# Side-chain swaps in a minibinder against YbeY

A histidine on one of the target's helices, with two more histidines nearby, marks the site addressed here. The target is the endoribonuclease YbeY from Myxococcales, and the binder has 82 residues. All structures and binding effects below are computed, not measured.

Target: MTPRIDLAVERTGVLTPARVRALARRVRKAARAMGCIPEEIDGIELRIVDDPRMQELKAAHLGVAEATDVLAFPAGDALPGEEAPGLGEVVLNRDAVARQAVRPGPDGWLDEATSLAIHGVAHLMGHDHHPRQAARRMLACERRGSRAVGLPCVRPYGGQ

Starting binder: DIEKLIERVIRAIRSLDPNSEIKVIKKGDDYYLSATFSSRSDIRRLARSPSIEVVYLSDSDDDDSLLRVILLVKPRPRKPYI

Computed backbone of the complex, before any changes:
Amino acid sequence: MTPRIDLAVERTGVLTPARVRALARRVRKAARAMGCIPEEIDGIELRIVDDPRMQELKAAHLGVAEATDVLAFPAGDALPGEEAPGLGEVVLNRDAVARQAVRPGPDGWLDEATSLAIHGVAHLMGHDHHPRQAARRMLACERRGSRAVGLPCVRPYGGQ
Amino acid sequence: DIEKLIERVIRAIRSLDPNSEIKVIKKGDDYYLSATFSSRSDIRRLARSPSIEVVYLSDSDDDDSLLRVILLVKPRPRKPYI
């Protein structure tokens, strides 16, 4: 996959092409460990936006003008003859990732971005963090992905 | 996005009916596809998508005749997850 970077994010110059490629490699490796097949992994779109764009997306699709950290847009229904439907799109908020990162600097950003992308991929696979039984399965799925790429403990989503 | 959706629908039509005669029609902000089919069931399979609405279907008494359909194609965004 090649991540799509919004112009407002690209213009800051903070997110280098090398870091974007590293994120893509880690997300692919994590998705494989989470149980995605190659066709599904190739069908994951990754997009990086800023606070204003995330606020717009959340308002447009969820009715709340709030800049969140990640949105996962499941693919629509497959049309006839589509043999390998994509899973959908994960949209990461570069600014929220930076605020939430435990370690400073580009490596800390990359770890947090990867963790949130894993969360988004779990949603695209059909997981949900409601009710509690589903939340347990989702957390286990996210932990498999995180372990595969050397990330530490996965935090429960929504706990901030 | 609409352009990618149109391409997907065209591929789906060709998958269902390789001989389909397909035209893209833009009217204002809306995109339509005019297509021919030899089977009503293929039209029904295609129209199950929420992004596709059948706005015209020829009513032929002749089973050997091609059916003409006009499809309105619109993105129907799904609710995202946080």
């Amino acid at each position: 996959m090649t991540p799509r970077i919004d112009l407002a994010v690209e213009r800051t110059g903070v997110l280098t092409p090398a870091r974007v490629r590293a994120l893509a490699r880690r997300v692919r490796k994590a998705a494989r460990a989470m149980g995605c097949i190659p066709e599904e992994i190739d069908g994951i779109e990754l997009r990086i936006v800023d606070d204003p764009r995330m606020q717009e997306l959340k308002a447009a699709h969820l009715g709340v003008a709030e800049a969140t950290d990640v949105l996962a847009f499941p693919a629509g229904d497959a049309l006839p003859g589509e043999e390998a439907p994509g899973l959908g799109e994960v949209v990461l908020n570069r600014d929220a990732v930076a605020r939430q990162a435990v370690r400073p600097g580009p490596d800390g950003w990359l770890d947090e971005a990867t963790s949130l992308a894993i969360h988004g991929v779990a949603h695209l696979m059909g997981h949900d963090h409601h009710p509690r039984q589903a939340a347990r399965r989702m957390l286990a799925c996210e932990r498999r992905g995180s372990r595969a790429v050397g990330l530490p403990c996965v935090r429960p989503y929504g706990g901030q | 996005d609409i352009e990618k959706l149109i391409e997907r629908v065209i591929r789906a039509i060709r998958s269902l009916d390789p001989n389909s005669e397909i035209k893209v029609i833009k009217k204002g902000d809306d995109y339509y596809l005019s297509a021919t089919f030899s089977s009503r069931s293929d039209i029904r399979r295609l129209a199950r998508s929420p992004s596709i609405e059948v706005v015209y279907l020829s009513d032929s008494d002749d089973d050997d005749s091609l059916l003409r359909v006009i499809l309105l194609v619109k993105p129907r965004p799904r609710k995202p997850y946080i």

In the starting model, the binder's first helix rests on a target loop bearing Leu79 and Pro80. The binder's C-terminal tail runs past target Leu62 and Ala72 to His119, His123 and His129. Each design is compared with its parent, the best sequence up to that point.

## The helices and the tail

The first design puts glutamate in place of Lys4, lysine in place of Ala12 and valine in place of Leu16, all in the first helix. Predicted binding is much weaker, with no reliable placement of the binder. Lys4 has no steady contact in the parent, but Ala12 and Leu16 rest on target Leu79 and Pro80. A charge and a shorter side chain may suit this nonpolar patch poorly.

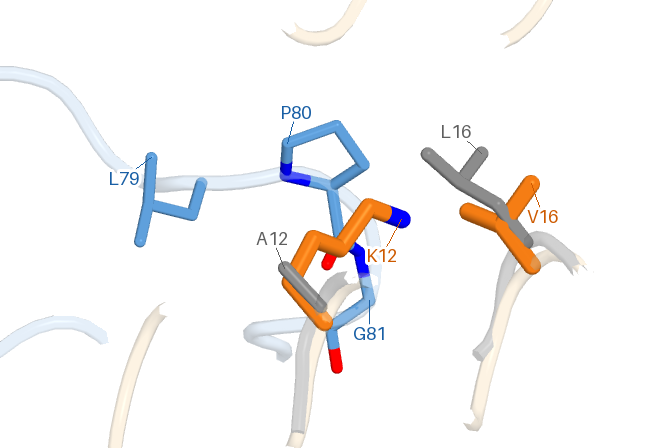
Lysine in place of Ala12 and valine in place of Leu16, overlaid on the parent's pose near target Leu79, Pro80 and Gly81, with old side chains gray, new ones orange and target residues blue. Only one of the repeated predictions is pictured each time, with dashes for its possible hydrogen bonds; the discussion ignores those that don't recur across predictions.

In the tail, phenylalanine in place of Pro80 with glutamine in place of Tyr81 is strongly disfavored by the calculation and yields no dependable pose. The parent's proline nestles among target His61, Leu62, Leu71 and Phe73, where phenylalanine may be too large. Its tyrosine lies against target Pro74 and His123 while hydrogen-bonding, backbone to backbone, with Ala72.

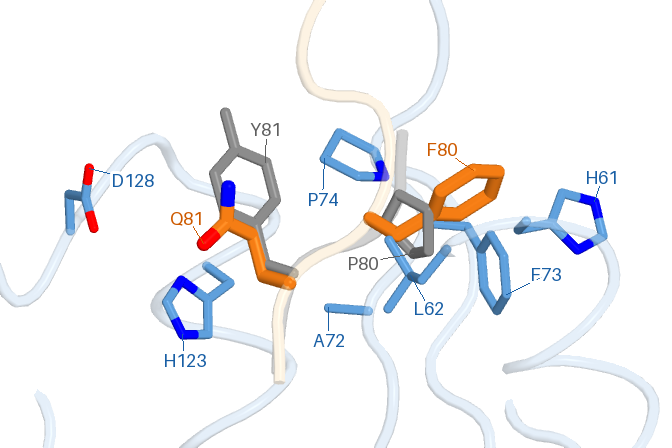
Phenylalanine in place of Pro80 and glutamine in place of Tyr81, with target His61, Leu62, Ala72, Phe73, Pro74 and His123.

Tyrosine in place of Leu46, in the second helix, with isoleucine in place of Arg78, in the tail, is predicted to bind worse. The pose becomes uncertain. Leu46 only grazes target Pro80, and Arg78 skims His61 and the stretch from Phe73 to Gly76, so the old contacts explain little.

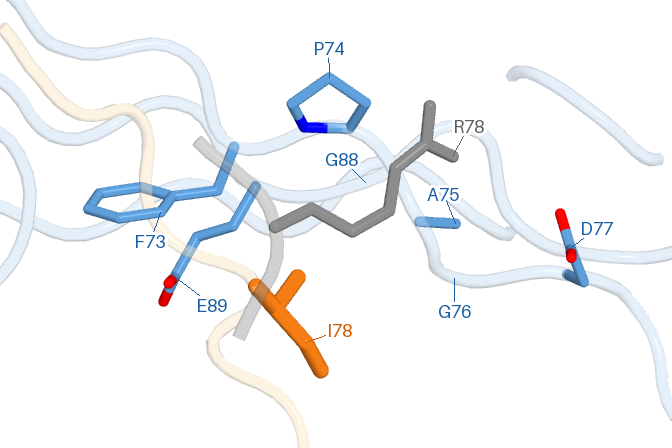
Isoleucine in place of Arg78, overlaid on the parent's pose near target Phe73 to Asp77, Gly88 and Glu89.

A design with tryptophan in place of Leu16, lysine in place of loop residue Pro50 and lysine in place of Tyr81 comes out far behind in the prediction. It has no trustworthy pose. Pro50 only brushes target Asp77, so likelier causes are added bulk against target Pro80 or a charge replacing the ring beside Pro74 and His123.

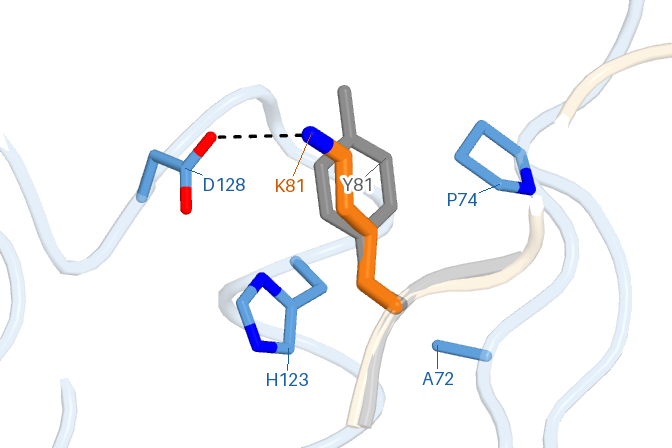
Lysine in place of Tyr81, with target Ala72, Pro74, His123 and Asp128.

Combining glutamate in place of Ala12, phenylalanine in place of Leu46 and alanine in place of Ile82 is predicted to destabilize the complex greatly. Again no pose is convincing. The parent's terminal isoleucine touches target Leu62 and Tyr157, and its backbone hydrogen-bonds to the histidine cluster. Alanine offers little packing surface, while glutamate brings a charge toward target Leu79; either could contribute.

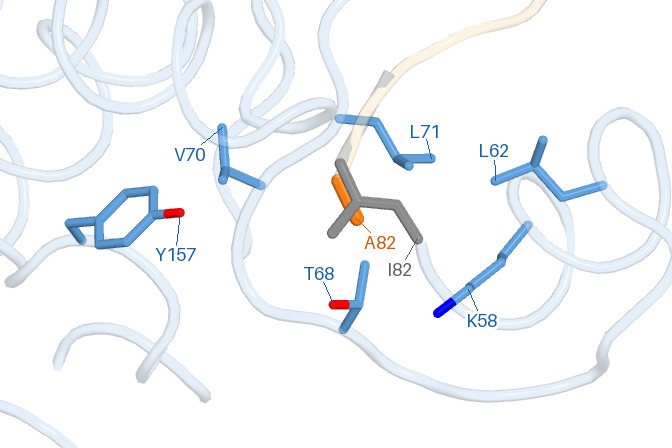
Alanine in place of Ile82, with target Lys58, Leu62, Thr68, Val70, Leu71 and Tyr157.

With valine in place of Ala12, leucine in place of Ser15 and tyrosine in place of Arg45, all helical positions, predicted binding is weaker. Val12 keeps target Leu79, but Leu15 loses the serine's faint touch on Pro80 and Gly81. Tyr45 covers both residues and hydrogen-bonds to the Gly81 backbone. Binder Val9 and Ser49 gain contacts as Leu16 leaves target Pro80, suggesting that the loop settles differently and less well.

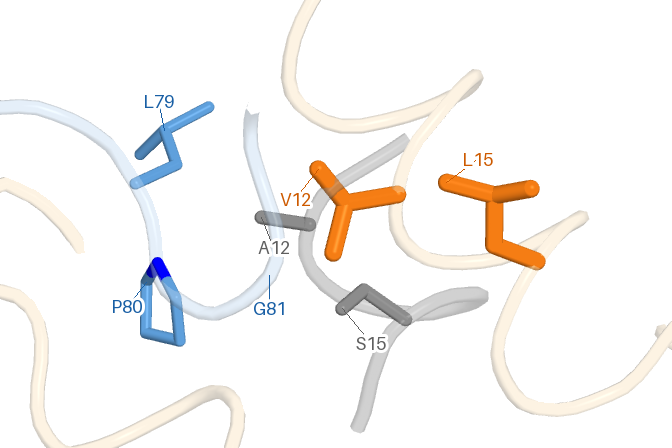
Valine in place of Ala12 and leucine in place of Ser15, with target Leu79, Pro80 and Gly81.

## The tail and its neighbors

Lysine in place of Pro50, leucine in place of Lys79 and glutamine in place of Tyr81 together are predicted to bind far worse, without a credible pose. The parent's Lys79 lies against target Leu62, which leucine could plausibly do too. The other two swaps both recur from disfavored designs, but neither is isolated.

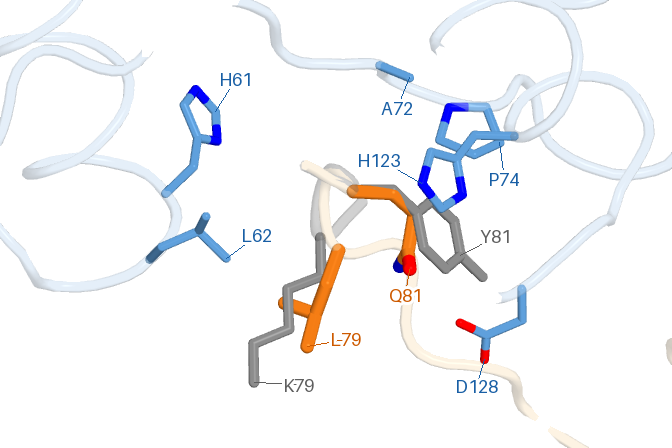
Glutamine in place of Tyr81 and leucine in place of Lys79, with target His61, Leu62, Ala72, Pro74 and His123.

Threonine in place of loop residue Ser49, serine in place of Tyr81 and glutamine in place of Ile82 leave predicted binding about level. Thr49 settles against target Leu79 as binder Ala12 leaves it. Ser81 retains target Ala72 and His123 but not Pro74, so the tyrosine ring is dispensable in this combination. Gln82 trades nonpolar packing for a hydrogen bond to target Lys58. The gains may offset the losses, and the parent is retained.

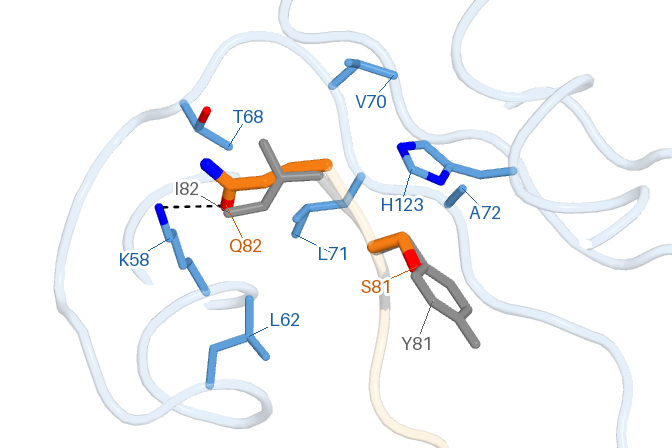
Glutamine in place of Ile82 and serine in place of Tyr81, with target Lys58, Leu62, Thr68, Ala72 and His123.

The calculation is essentially indifferent to tyrosine in place of Arg45 with lysine in place of Arg78. Tyr45 now rests on target Pro80 and Lys78 on Pro74, where the arginines made only glancing contact. The extra packing brings no evident benefit, and neither swap is kept.

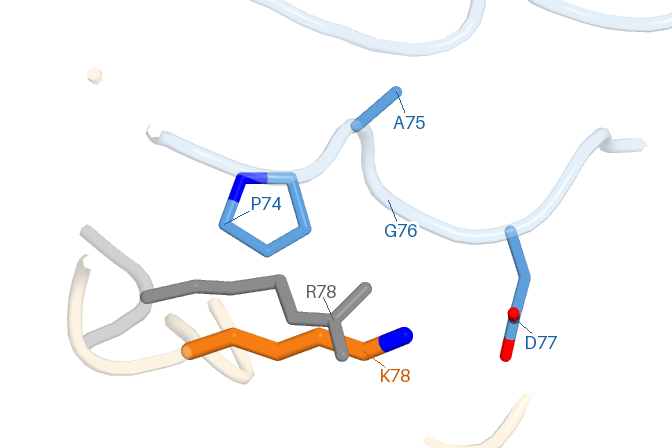
Lysine in place of Arg78, with target Pro74, Ala75, Gly76 and Asp77.

Valine in place of Pro80 with glutamine in place of Ile82 is predicted to stabilize the complex, and this design becomes the parent. Val80 fills the same nonpolar pocket as proline. Gln82 gives up target Leu62 and Tyr157, but its amide hydrogen-bonds to Lys58 and Thr68, and its backbone still reaches His119 and His123. Binder Arg78 also gains a salt bridge to target Glu89. Better polar pairing may explain the gain, though the two swaps cannot be separated.

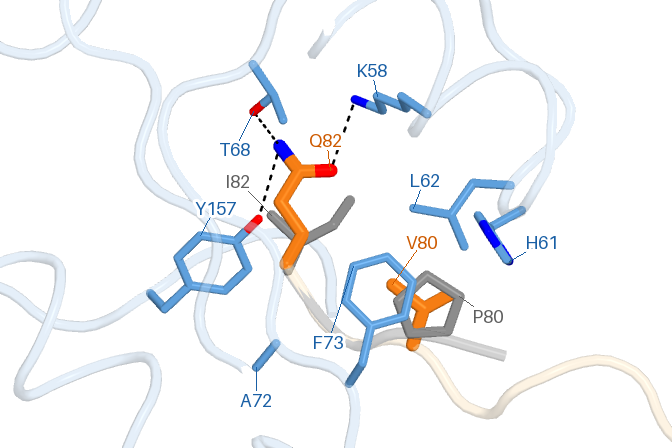
Glutamine in place of Ile82 and valine in place of Pro80, with target Lys58, His61, Leu62, Thr68 and Phe73.

## The binder's body and the interface rim

Arginine in place of Glu53, on the third strand, with proline in place of Asp61, in a loop, comes out ahead in the prediction. Both are carried forward. Neither position touches the target steadily before or after, so contacts do not explain the result. An effect on the binder's charge or loop stiffness is possible.

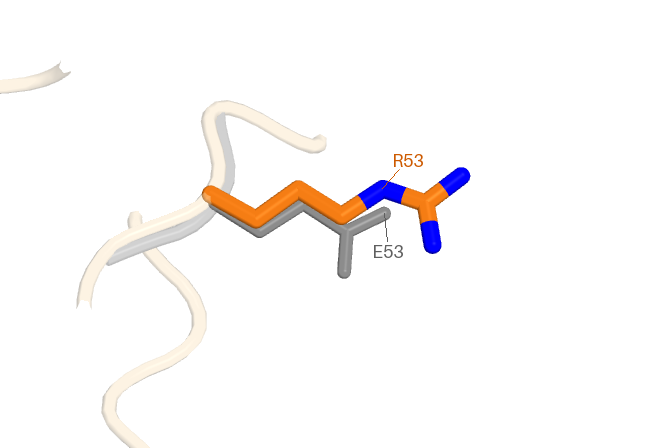
Arginine in place of Glu53, with the old binder overlaid on the new pose and no target residue near enough to draw.

Phenylalanine in place of Ser15 with isoleucine in place of Gln82 is disfavored by the calculation. Phe15 adds packing against target Pro80 and Gly81. Ile82 returns to target Leu62 but cannot hydrogen-bond to Lys58 or Thr68, and the salt bridge from binder Arg78 disappears. The polar losses probably outweigh the new ring contact.

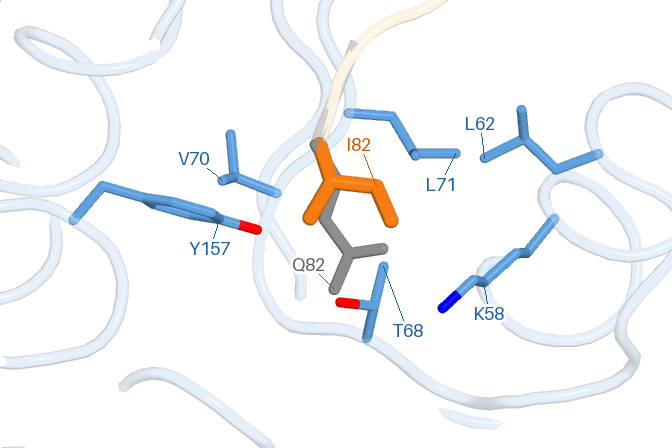
Isoleucine in place of Gln82, with target Lys58, Leu62, Thr68, Val70, Leu71 and Tyr157.

For isoleucine in place of Val9, in the first helix, with lysine in place of Ser49, predicted binding is weaker. Position 9 still only grazes target Leu79. Lys49 lies along target Leu79 and Pro80 and hydrogen-bonds to the Ala78 backbone. These added contacts do not account for the decline, although confining a charge beside nonpolar residues can be costly.

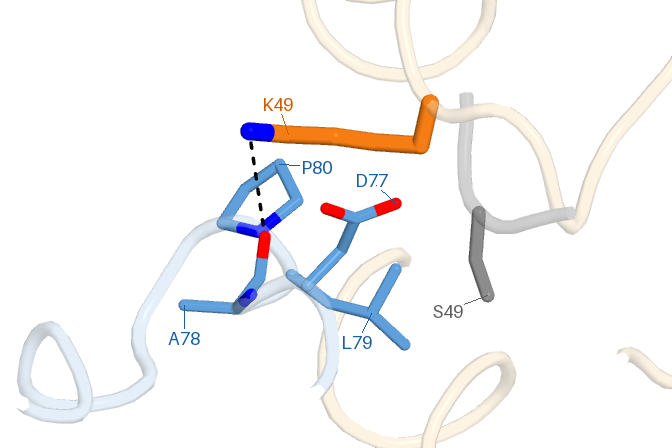
Lysine in place of Ser49, with target Asp77, Ala78, Leu79 and Pro80.

A design with tyrosine in place of Ser15, threonine in place of Lys23 and tyrosine in place of Ser51 is predicted to bind better and becomes the parent. Tyr15 covers target Pro80 and Gly81, much as phenylalanine did. Loop position 51, previously out of contact, now lies against target Asp77 and Leu79 and hydrogen-bonds to the Asp77 backbone. Position 23, on the first strand, remains clear of the target, and binder Ala12 leaves Leu79. The rings plausibly help by enclosing the target loop.

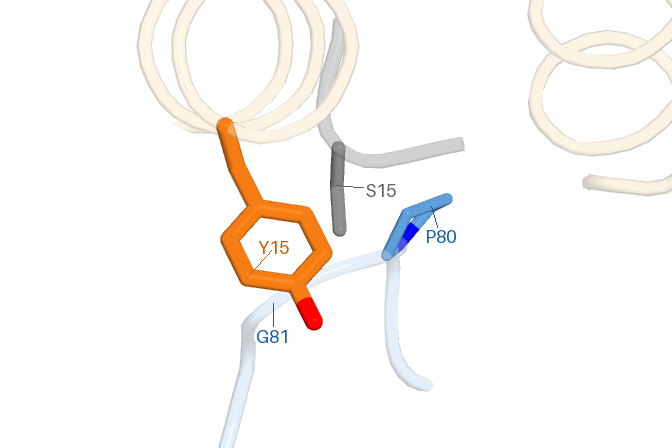
Tyrosine in place of Ser15, with target Pro80 and Gly81.

Aspartate in place of Tyr51, methionine in place of Tyr81 and methionine in place of Gln82 come out far behind in the prediction. Asp51 loses hold of the target loop, perhaps repelled by Asp77. Binder Leu46 and Pro50 also lose contact, although Ala12 regains target Leu79. Met81 preserves the tyrosine's contacts, whereas Met82 exchanges the hydrogen bonds to target Lys58 and Thr68 for packing. Positions 51 and 82 are therefore the likelier causes.

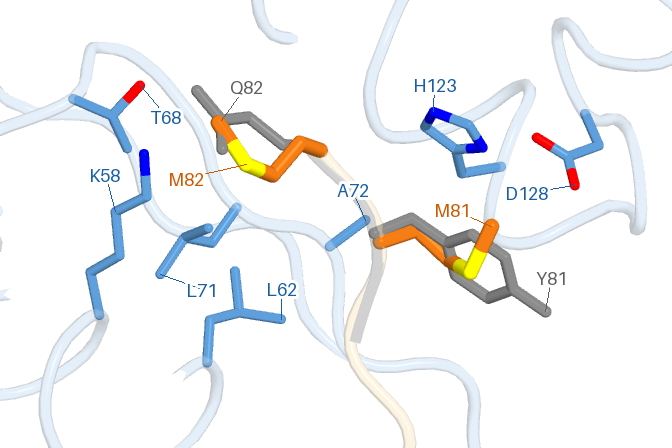
Methionine in place of both Gln82 and Tyr81, with target Lys58, Leu62, Thr68, Ala72 and His123.

## The assembled interface

The best design carries Tyr15, Thr23, Tyr51, Arg53, Pro61, Val80 and Gln82. It is predicted to bind far better than the starting binder, with a confidently modelled interface.

Best binder: DIEKLIERVIRAIRYLDPNSEITVIKKGDDYYLSATFSSRSDIRRLARSPYIRVVYLSDSPDDDSLLRVILLVKPRPRKVYQ

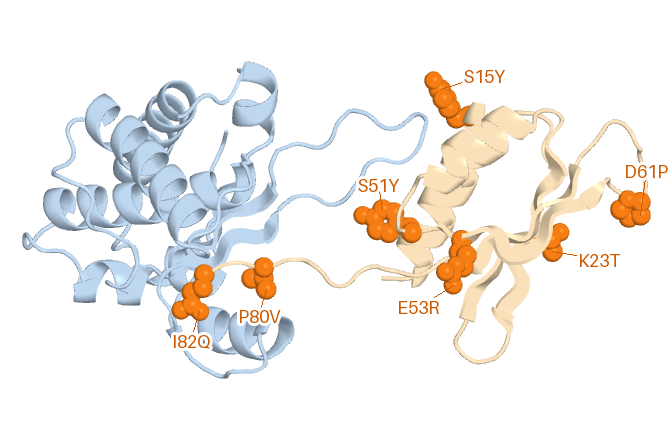
The final complex, with the target pale blue, the binder pale orange and side chains that differ from the start as orange spheres.

The predictions favor a binder that holds two regions, though every swap is judged in combination. In the tail, position 80 suits a compact nonpolar side chain against target His61, Leu62, Leu71 and Phe73. Tyr81 pairs its backbone with target Ala72 and covers Pro74 and His123. Position 82 favors glutamine, with its amide at target Lys58 and Thr68 and its backbone at the histidines. Arg78 supplies a salt bridge to target Glu89.

Around the target loop from Asp77 to Gly81, the calculation favors tyrosines at binder positions 15 and 51, supported by nonpolar Ala12, Leu16 and Leu46. Binder Arg8 pairs with target Glu82. Arg53 and Pro61 are favored together despite lying outside the interface. Features to avoid, judging from disfavored combinations, are larger or charged residues at 12, aromatic rings at 46 or 80, lysine at 49 or 50, aspartate at 51 and a nonpolar replacement for Gln82.